Engineer: The target is a helicase from Gordonia soli, possibly just one domain of it: MRELEARATEAALAGKRVAWFAPTLEIAARSLDEILDHLRASQVVRIRRSTSPRVEVIGGGSIAFASTRNPDAERGRSYDVACIDRADLIDEGRKRSIRFTVMAGEVHERRVAA

The starting design is an 80-residue minibinder: MLIALYERLVKLYAKSALSEEEARLMSRVMSSKKFREAVRRNSEDADRLLEALFRLLAEDDEDYKEKIMAKIEEEARKID

Where do they meet?

Analyst: Along the target's stretch from Arg40 to Arg49. On binder helix 4, Asp47 and Glu51 form salt bridges with target Arg40, while Phe54 rests against target Ala41 and Ser42. Binder Ala58 and Asp60 pair their backbones with target Ile47, in a strand, and binder Glu59, Asp61 and Tyr64 gather around target Arg49. From helix 1, binder Arg8 reaches target Ser42. All structures and outcomes here are computed rather than measured, with each effect drawn from comparing predicted interfaces.

Engineer: What does leucine 12 to threonine do? The leucine, in helix 1, has no steady contact with the target.

Analyst: Computed binding goes up, and this mutant becomes the working design. Thr12 has no lasting contact either, so the interface doesn't explain the gain.

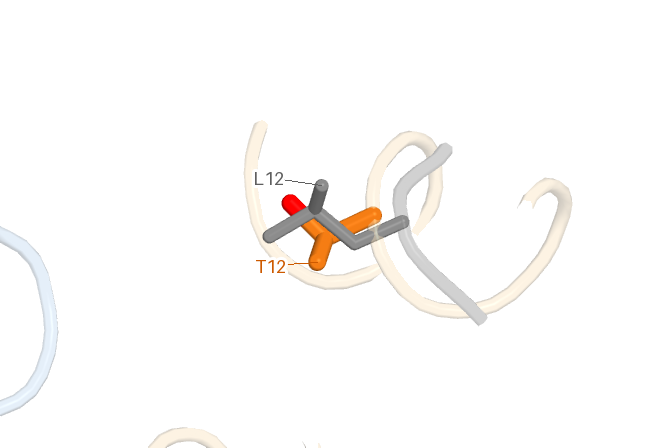
Leucine 12 to threonine, with the old side chain gray and the new one orange; target residues, blue in other close-ups, are too distant to appear. Only one of the repeated predictions is pictured each time, with dashes for its possible hydrogen bonds; the text follows the consensus of the predictions, so the two can differ.

Engineer: Take aspartate 47 to glutamine, aspartate 60 to methionine and tyrosine 64 to glutamine. Asp47 pairs with target Arg40, Asp60 lies along target Ile47 to Arg49, and Tyr64 leans on Arg49.

Analyst: Predicted affinity is far lower, and the binder cannot be placed reliably. Removing acids beside an arginine-rich surface is a plausible cause, but no single edit can be blamed.

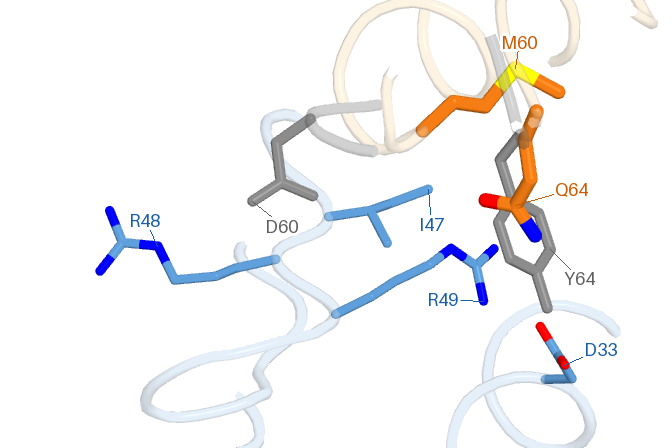
Aspartate 60 to methionine and tyrosine 64 to glutamine, overlaid on the earlier pose, with target Asp33, Ile47, Arg48 and Arg49.

Engineer: And arginine 55 to isoleucine, alanine 58 to valine and glutamate 59 to tryptophan? In the working design, Arg55 touches target Ala41 and Ile47, Ala58 sits against target Val44, Arg46 and Ile47, and Glu59 bridges to target Arg49.

Analyst: Together they are predicted to destabilize the complex severely, leaving its arrangement uncertain. Branched valine may crowd the backbone pairing, and tryptophan cannot supply glutamate's charge.

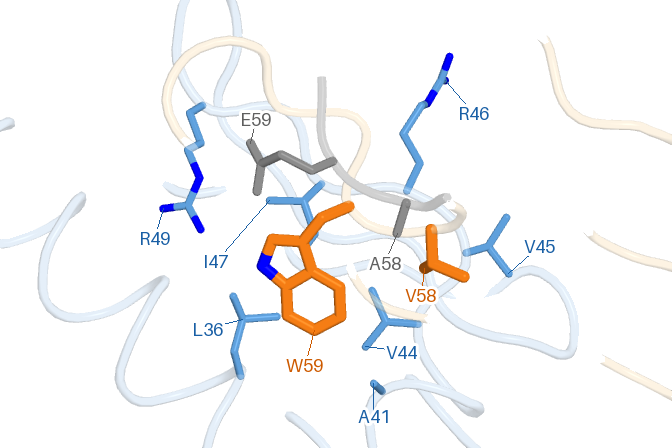
Glutamate 59 to tryptophan and alanine 58 to valine, overlaid on the earlier pose, near target Val44, Arg46, Ile47 and Arg49.

Engineer: What about arginine 8 to threonine, glutamate 59 to leucine and tyrosine 64 to threonine? Arg8 hydrogen-bonds to the backbone of target Ser42, and the others contact target Arg49.

Analyst: Computed binding goes down sharply, and no dependable binding mode emerges. Taking both an acid and an aromatic ring from Arg49 may contribute, as may the shorter reach at position 8.

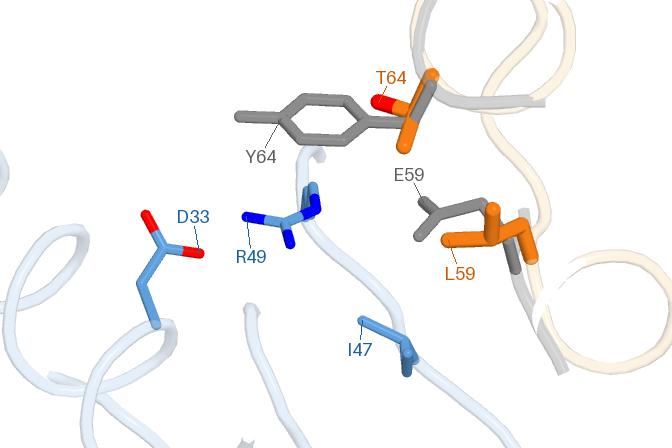
Glutamate 59 to leucine and tyrosine 64 to threonine, with target Asp33, Ile47 and Arg49.

Engineer: Consider aspartate 47 to glutamate, glutamate 51 to histidine and aspartate 60 to methionine. The first two pair with target Arg40, while Asp60 bonds to the backbones of target Ile47 and Arg49.

Analyst: This set is expected to hurt badly. The new contacts are unresolved, but positions 51 and 60 lose their negative charge, which probably suits the target's arginines poorly.

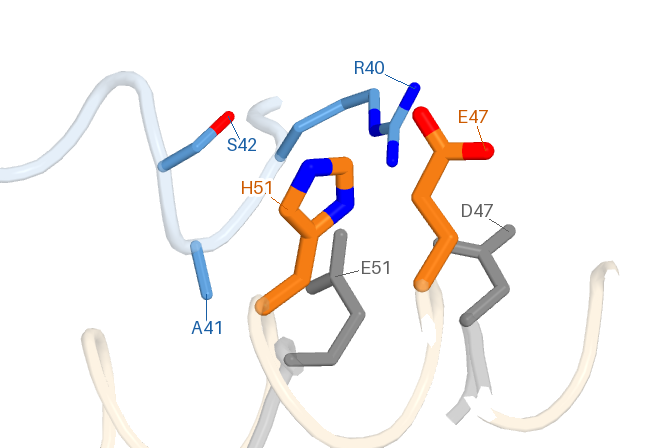
Glutamate 51 to histidine and aspartate 47 to glutamate, overlaid on the earlier pose, with target Arg40, Ala41 and Ser42.

Engineer: How do glutamate 51 to phenylalanine, alanine 58 to asparagine and alanine 76 to methionine fare? Glu51 holds target Arg40 and Ala41, Ala58 lies against the target strand, and Ala76, in helix 5, has no steady partner.

Analyst: Predicted affinity decreases greatly, with no trustworthy placement of the binder. The lost acid could be responsible, or extra bulk at position 58, where the backbones approach closely.

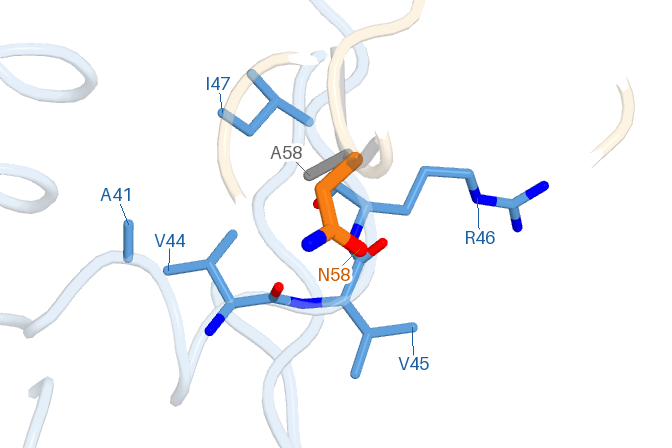
Alanine 58 to asparagine, overlaid on the earlier pose, with target Ala41 and Val44 to Ile47.

Engineer: Next comes lysine 33 to glutamate, with glutamate 51 to aspartate and tyrosine 64 to glutamate. Lys33, in helix 3, is off the interface; Glu51 contacts target Arg40 and Ala41, and Tyr64 target Arg49.

Analyst: Computed binding goes down a long way. Asp51 keeps the salt bridge but loses the hydrogen bond to Ala41's backbone, perhaps because it is shorter. Glu64 still touches Arg49, without forming a salt bridge. The individual effects are unclear, but simply adding negative charge seems insufficient.

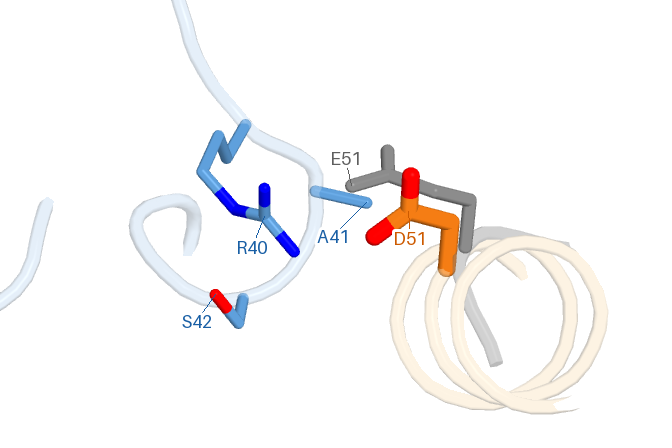
Glutamate 51 to aspartate, with target Arg40, Ala41 and Ser42.

Engineer: What happens with aspartate 60 to tyrosine alone? This loop aspartate rests on target Arg48 and hydrogen-bonds to the backbones of target Ile47 and Arg49.

Analyst: Predicted affinity is much lower, and the binder's position becomes doubtful. A bulky, neutral ring probably cannot stand in for a compact acid where the loop meets the strand.

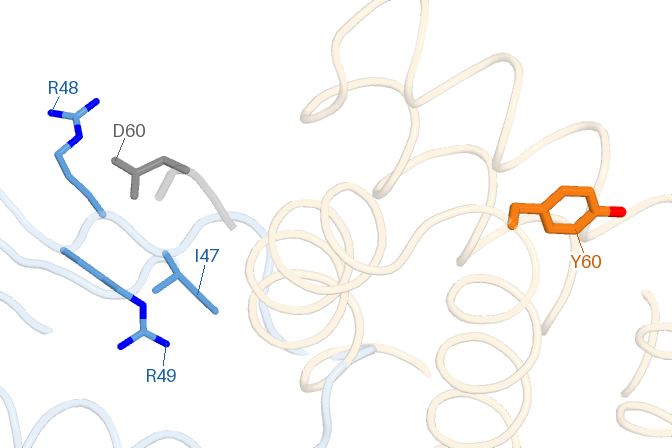
Aspartate 60 to tyrosine, overlaid on the earlier pose, with target Ile47, Arg48 and Arg49.

Engineer: And next door, aspartate 61 to tryptophan? Asp61 lies against target Arg49.

Analyst: That edit is predicted to destabilize the complex greatly, and no reliable geometry remains. The large indole may disturb the loop's shape, or the missing charge may weaken attraction to the arginine.

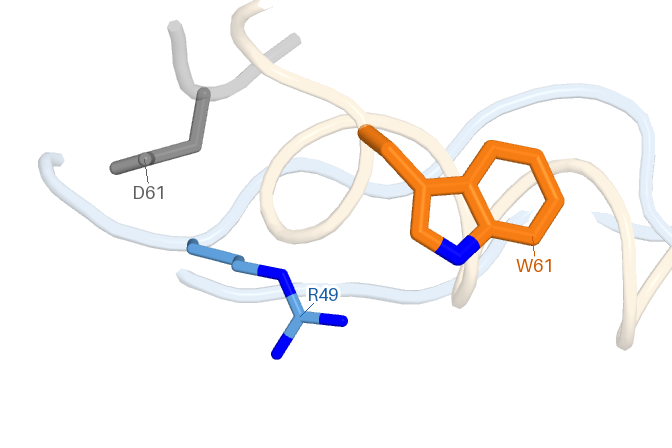
Aspartate 61 to tryptophan, overlaid on the earlier pose, with target Arg49.

Engineer: In helix 1, Leu5 only grazes target Arg40 and Ser42. What does leucine 5 to histidine give?

Analyst: Predicted affinity decreases. His5 settles against Ser42, so lost contact doesn't explain the result, and closer packing there is apparently not enough.

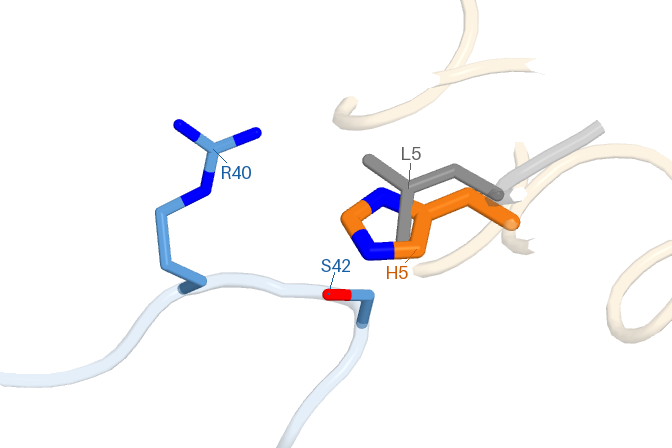
Leucine 5 to histidine, with target Arg40 and Ser42.

Engineer: Take arginine 8 to methionine, aspartate 47 to glycine and tyrosine 64 to asparagine. Their target partners are Ser42, Arg40 and Arg49, respectively.

Analyst: The combination is expected to hurt severely, and how the chains meet is unclear. Methionine's side chain cannot donate the hydrogen bond, glycine removes an acid and may loosen helix 4, and asparagine offers less packing surface. Any of these could matter.

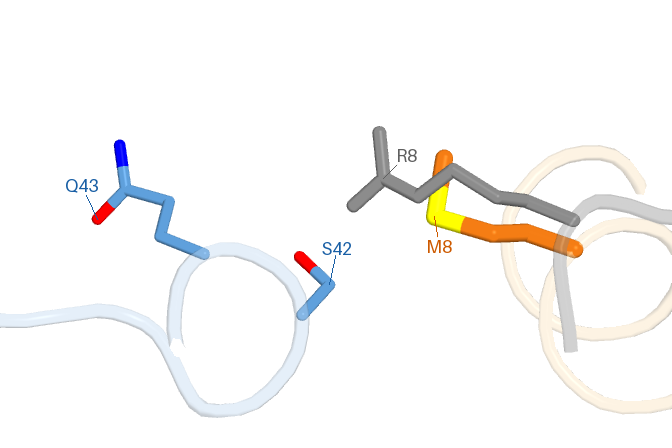
Arginine 8 to methionine, with target Ser42 and Gln43.

Engineer: What about leucine 5 to isoleucine, glutamate 51 to alanine and phenylalanine 54 to methionine? All sit by target Arg40 to Ser42, where Leu5 brushes the surface, Glu51 makes polar bonds and Phe54 covers Ala41 and Ser42.

Analyst: Computed binding goes down. Ile5 touches Ser42, but Ala51 gives up the salt bridge and hydrogen bond, hardly reaching Ala41, and Met54 keeps only Ala41. Binder Ala58 also loses target Val44. This thinner interface probably explains the decline.

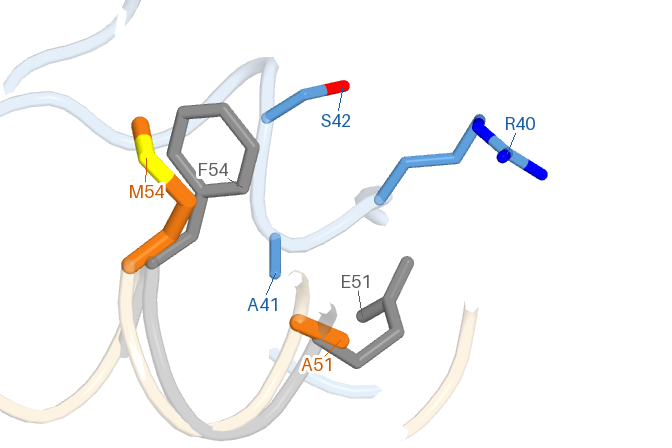
Glutamate 51 to alanine and phenylalanine 54 to methionine, with target Arg40, Ala41 and Ser42.

Engineer: Suppose leucine 5 to isoleucine comes with glutamate 51 to arginine and glutamate 59 to glutamine. Leu5 is marginal to the interface, while the glutamates pair with target Arg40 and Arg49.

Analyst: Predicted affinity is far lower for this mutant, which finds no convincing fit. Arg51 would put a positive charge beside Arg40, and neutral Gln59 cannot form a salt bridge, so both ends of the site may suffer.

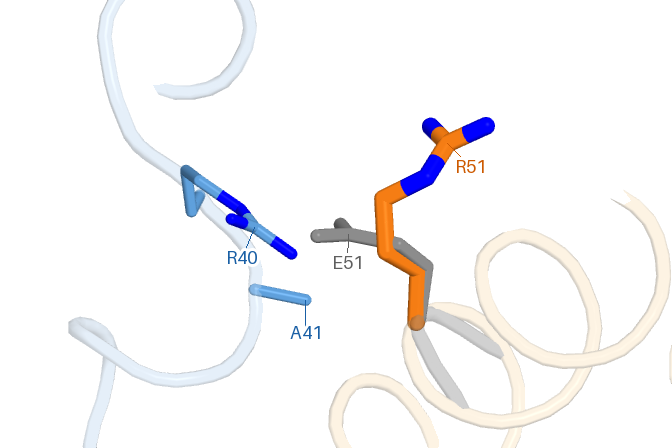
Glutamate 51 to arginine, overlaid on the earlier pose, with target Arg40 and Ala41.

Engineer: How does arginine 8 to glutamine fare? Arg8 rests on target Ser42 and hydrogen-bonds to its backbone.

Analyst: Predicted affinity increases, and Gln8 joins Thr12 in the working design. Glutamine keeps the hydrogen bond, though not the packing. It may benefit from donating that bond without bringing a positive charge to an arginine-rich surface.

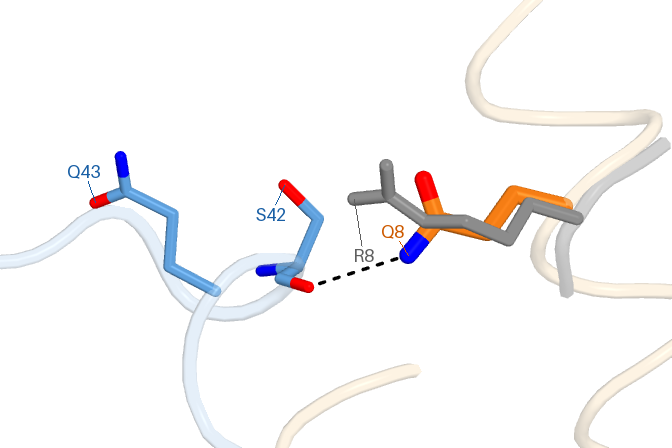
Arginine 8 to glutamine, with target Ser42 and Gln43.

Engineer: And aspartate 60 to glutamate? Asp60 now touches target Arg48 and pairs its backbone with target Ile47.

Analyst: Computed binding is essentially unchanged, so the edit is not kept. Glu60 preserves the backbone bond and adds salt bridges to target Arg46 and Arg48. The cost of ordering and desolvating a longer side chain may offset them.

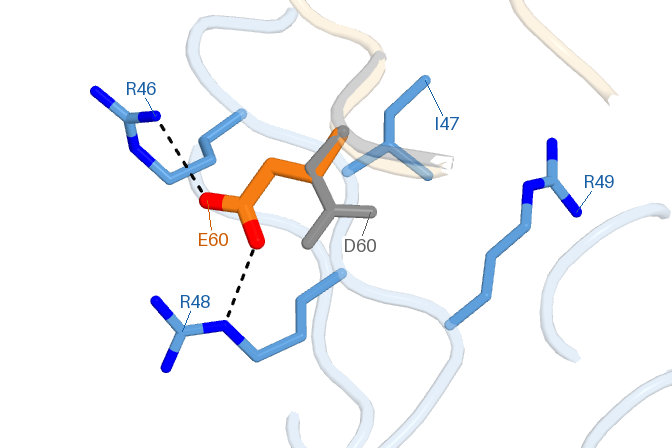
Aspartate 60 to glutamate, with target Arg46 to Arg49.

Engineer: What does tyrosine 64 to glutamate do by itself? The tyrosine, in helix 5, leans on target Arg49.

Analyst: It is expected to hurt. Glu64 still contacts Arg49 but gains no salt bridge. An aromatic face may support the arginine better, and nearby target Asp33 could repel an acid.

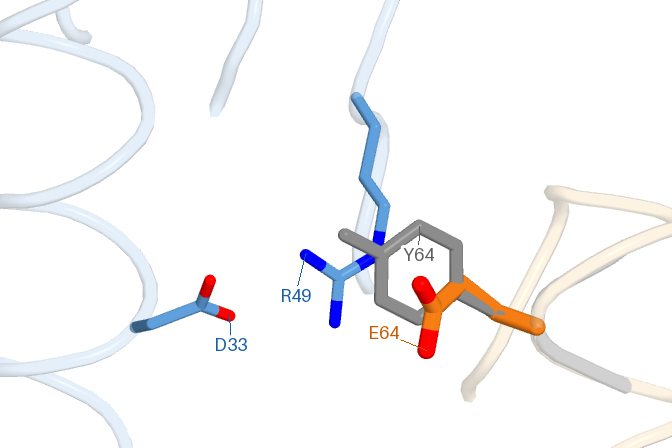
Tyrosine 64 to glutamate, with target Asp33 and Arg49.

Engineer: Consider leucine 5 to glutamate, valine 29 to alanine and aspartate 60 to glutamate. Leu5 skims target Arg40 and Ser42, Val29 in helix 2 has no steady partner, and Asp60 contacts target Ile47 and Arg48.

Analyst: These edits are predicted to stabilize the complex, and all enter the working design. Glu5 forms a salt bridge with Arg40 and a hydrogen bond with Ser42, and Glu60 bridges to target Arg46 and Arg48. Meanwhile, binder Glu51 loses its salt bridge to Arg40 and its hydrogen bond to target Ala41. Since Glu60 alone changes little, Glu5 is a plausible contributor, but its effect is not isolated.

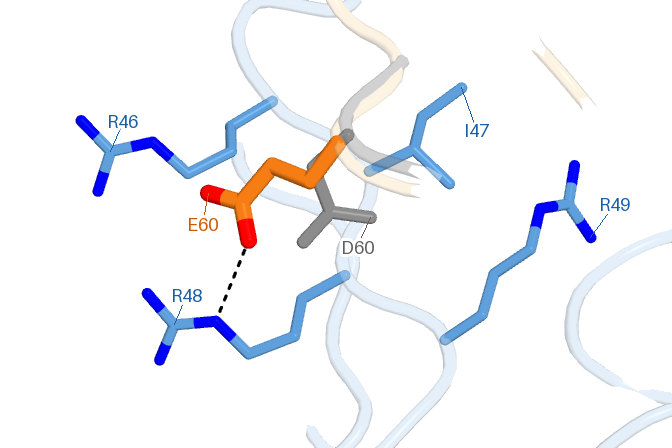
Aspartate 60 to glutamate in this mutant, with target Arg46, Ile47, Arg48 and Arg49.

Engineer: What about glutamate 44 to alanine? Binder Glu44, in helix 4, makes no lasting target contact.

Analyst: Predicted affinity stays about the same, and the working design keeps its glutamate. Ala44 doesn't engage the target either, which fits the lack of effect.

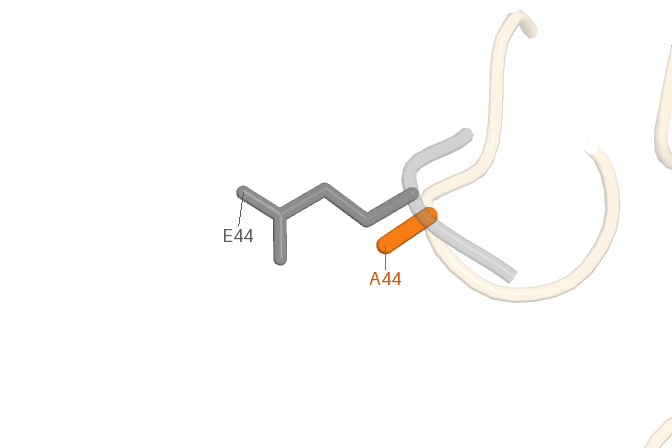
Glutamate 44 to alanine, with no target residue near enough to draw.

Engineer: Which design comes out best overall?

Analyst: The one carrying Glu5, Gln8, Thr12, Ala29 and Glu60. Its predicted affinity is far higher than the starting design's, and its interface is modelled with confidence. Its sequence is: MLIAEYEQLVKTYAKSALSEEEARLMSRAMSSKKFREAVRRNSEDADRLLEALFRLLAEEDEDYKEKIMAKIEEEARKID

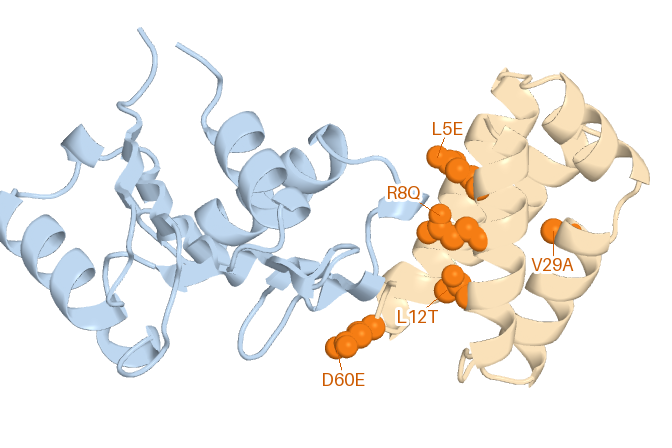
The whole final complex, with the target pale blue, the binder pale orange and side chains that differ from the start as orange spheres.

Engineer: So what does this target want from a binder?

Analyst: The predictions favor well-placed acids around a close backbone pairing. Binder Glu5 and Asp47 meet target Arg40, Glu59 meets target Arg49, and position 60 takes aspartate or glutamate beside target Arg48. Binder positions 58 and 60 pair with the backbone of target Ile47, and a small alanine appears to suit 58, although its replacements come only alongside other edits.

They also favor a neutral hydrogen-bond donor, glutamine, at binder position 8 for target Ser42, and Tyr64 against target Arg49. Binder Glu51, Phe54 and Arg55 cover target Ala41, with Arg55 also bonding to the backbone of target Leu36. Every mutant replacing Glu51 has lower computed binding, though none isolates it. Thr12 is favored for reasons the contacts don't reveal.

The predictions argue against bulky aromatics at binder positions 60 and 61, histidine at 5, glutamate at 64, and removing several interface acids at once. Extra negative charge is no guarantee, since even new salt bridges can leave predicted affinity unchanged.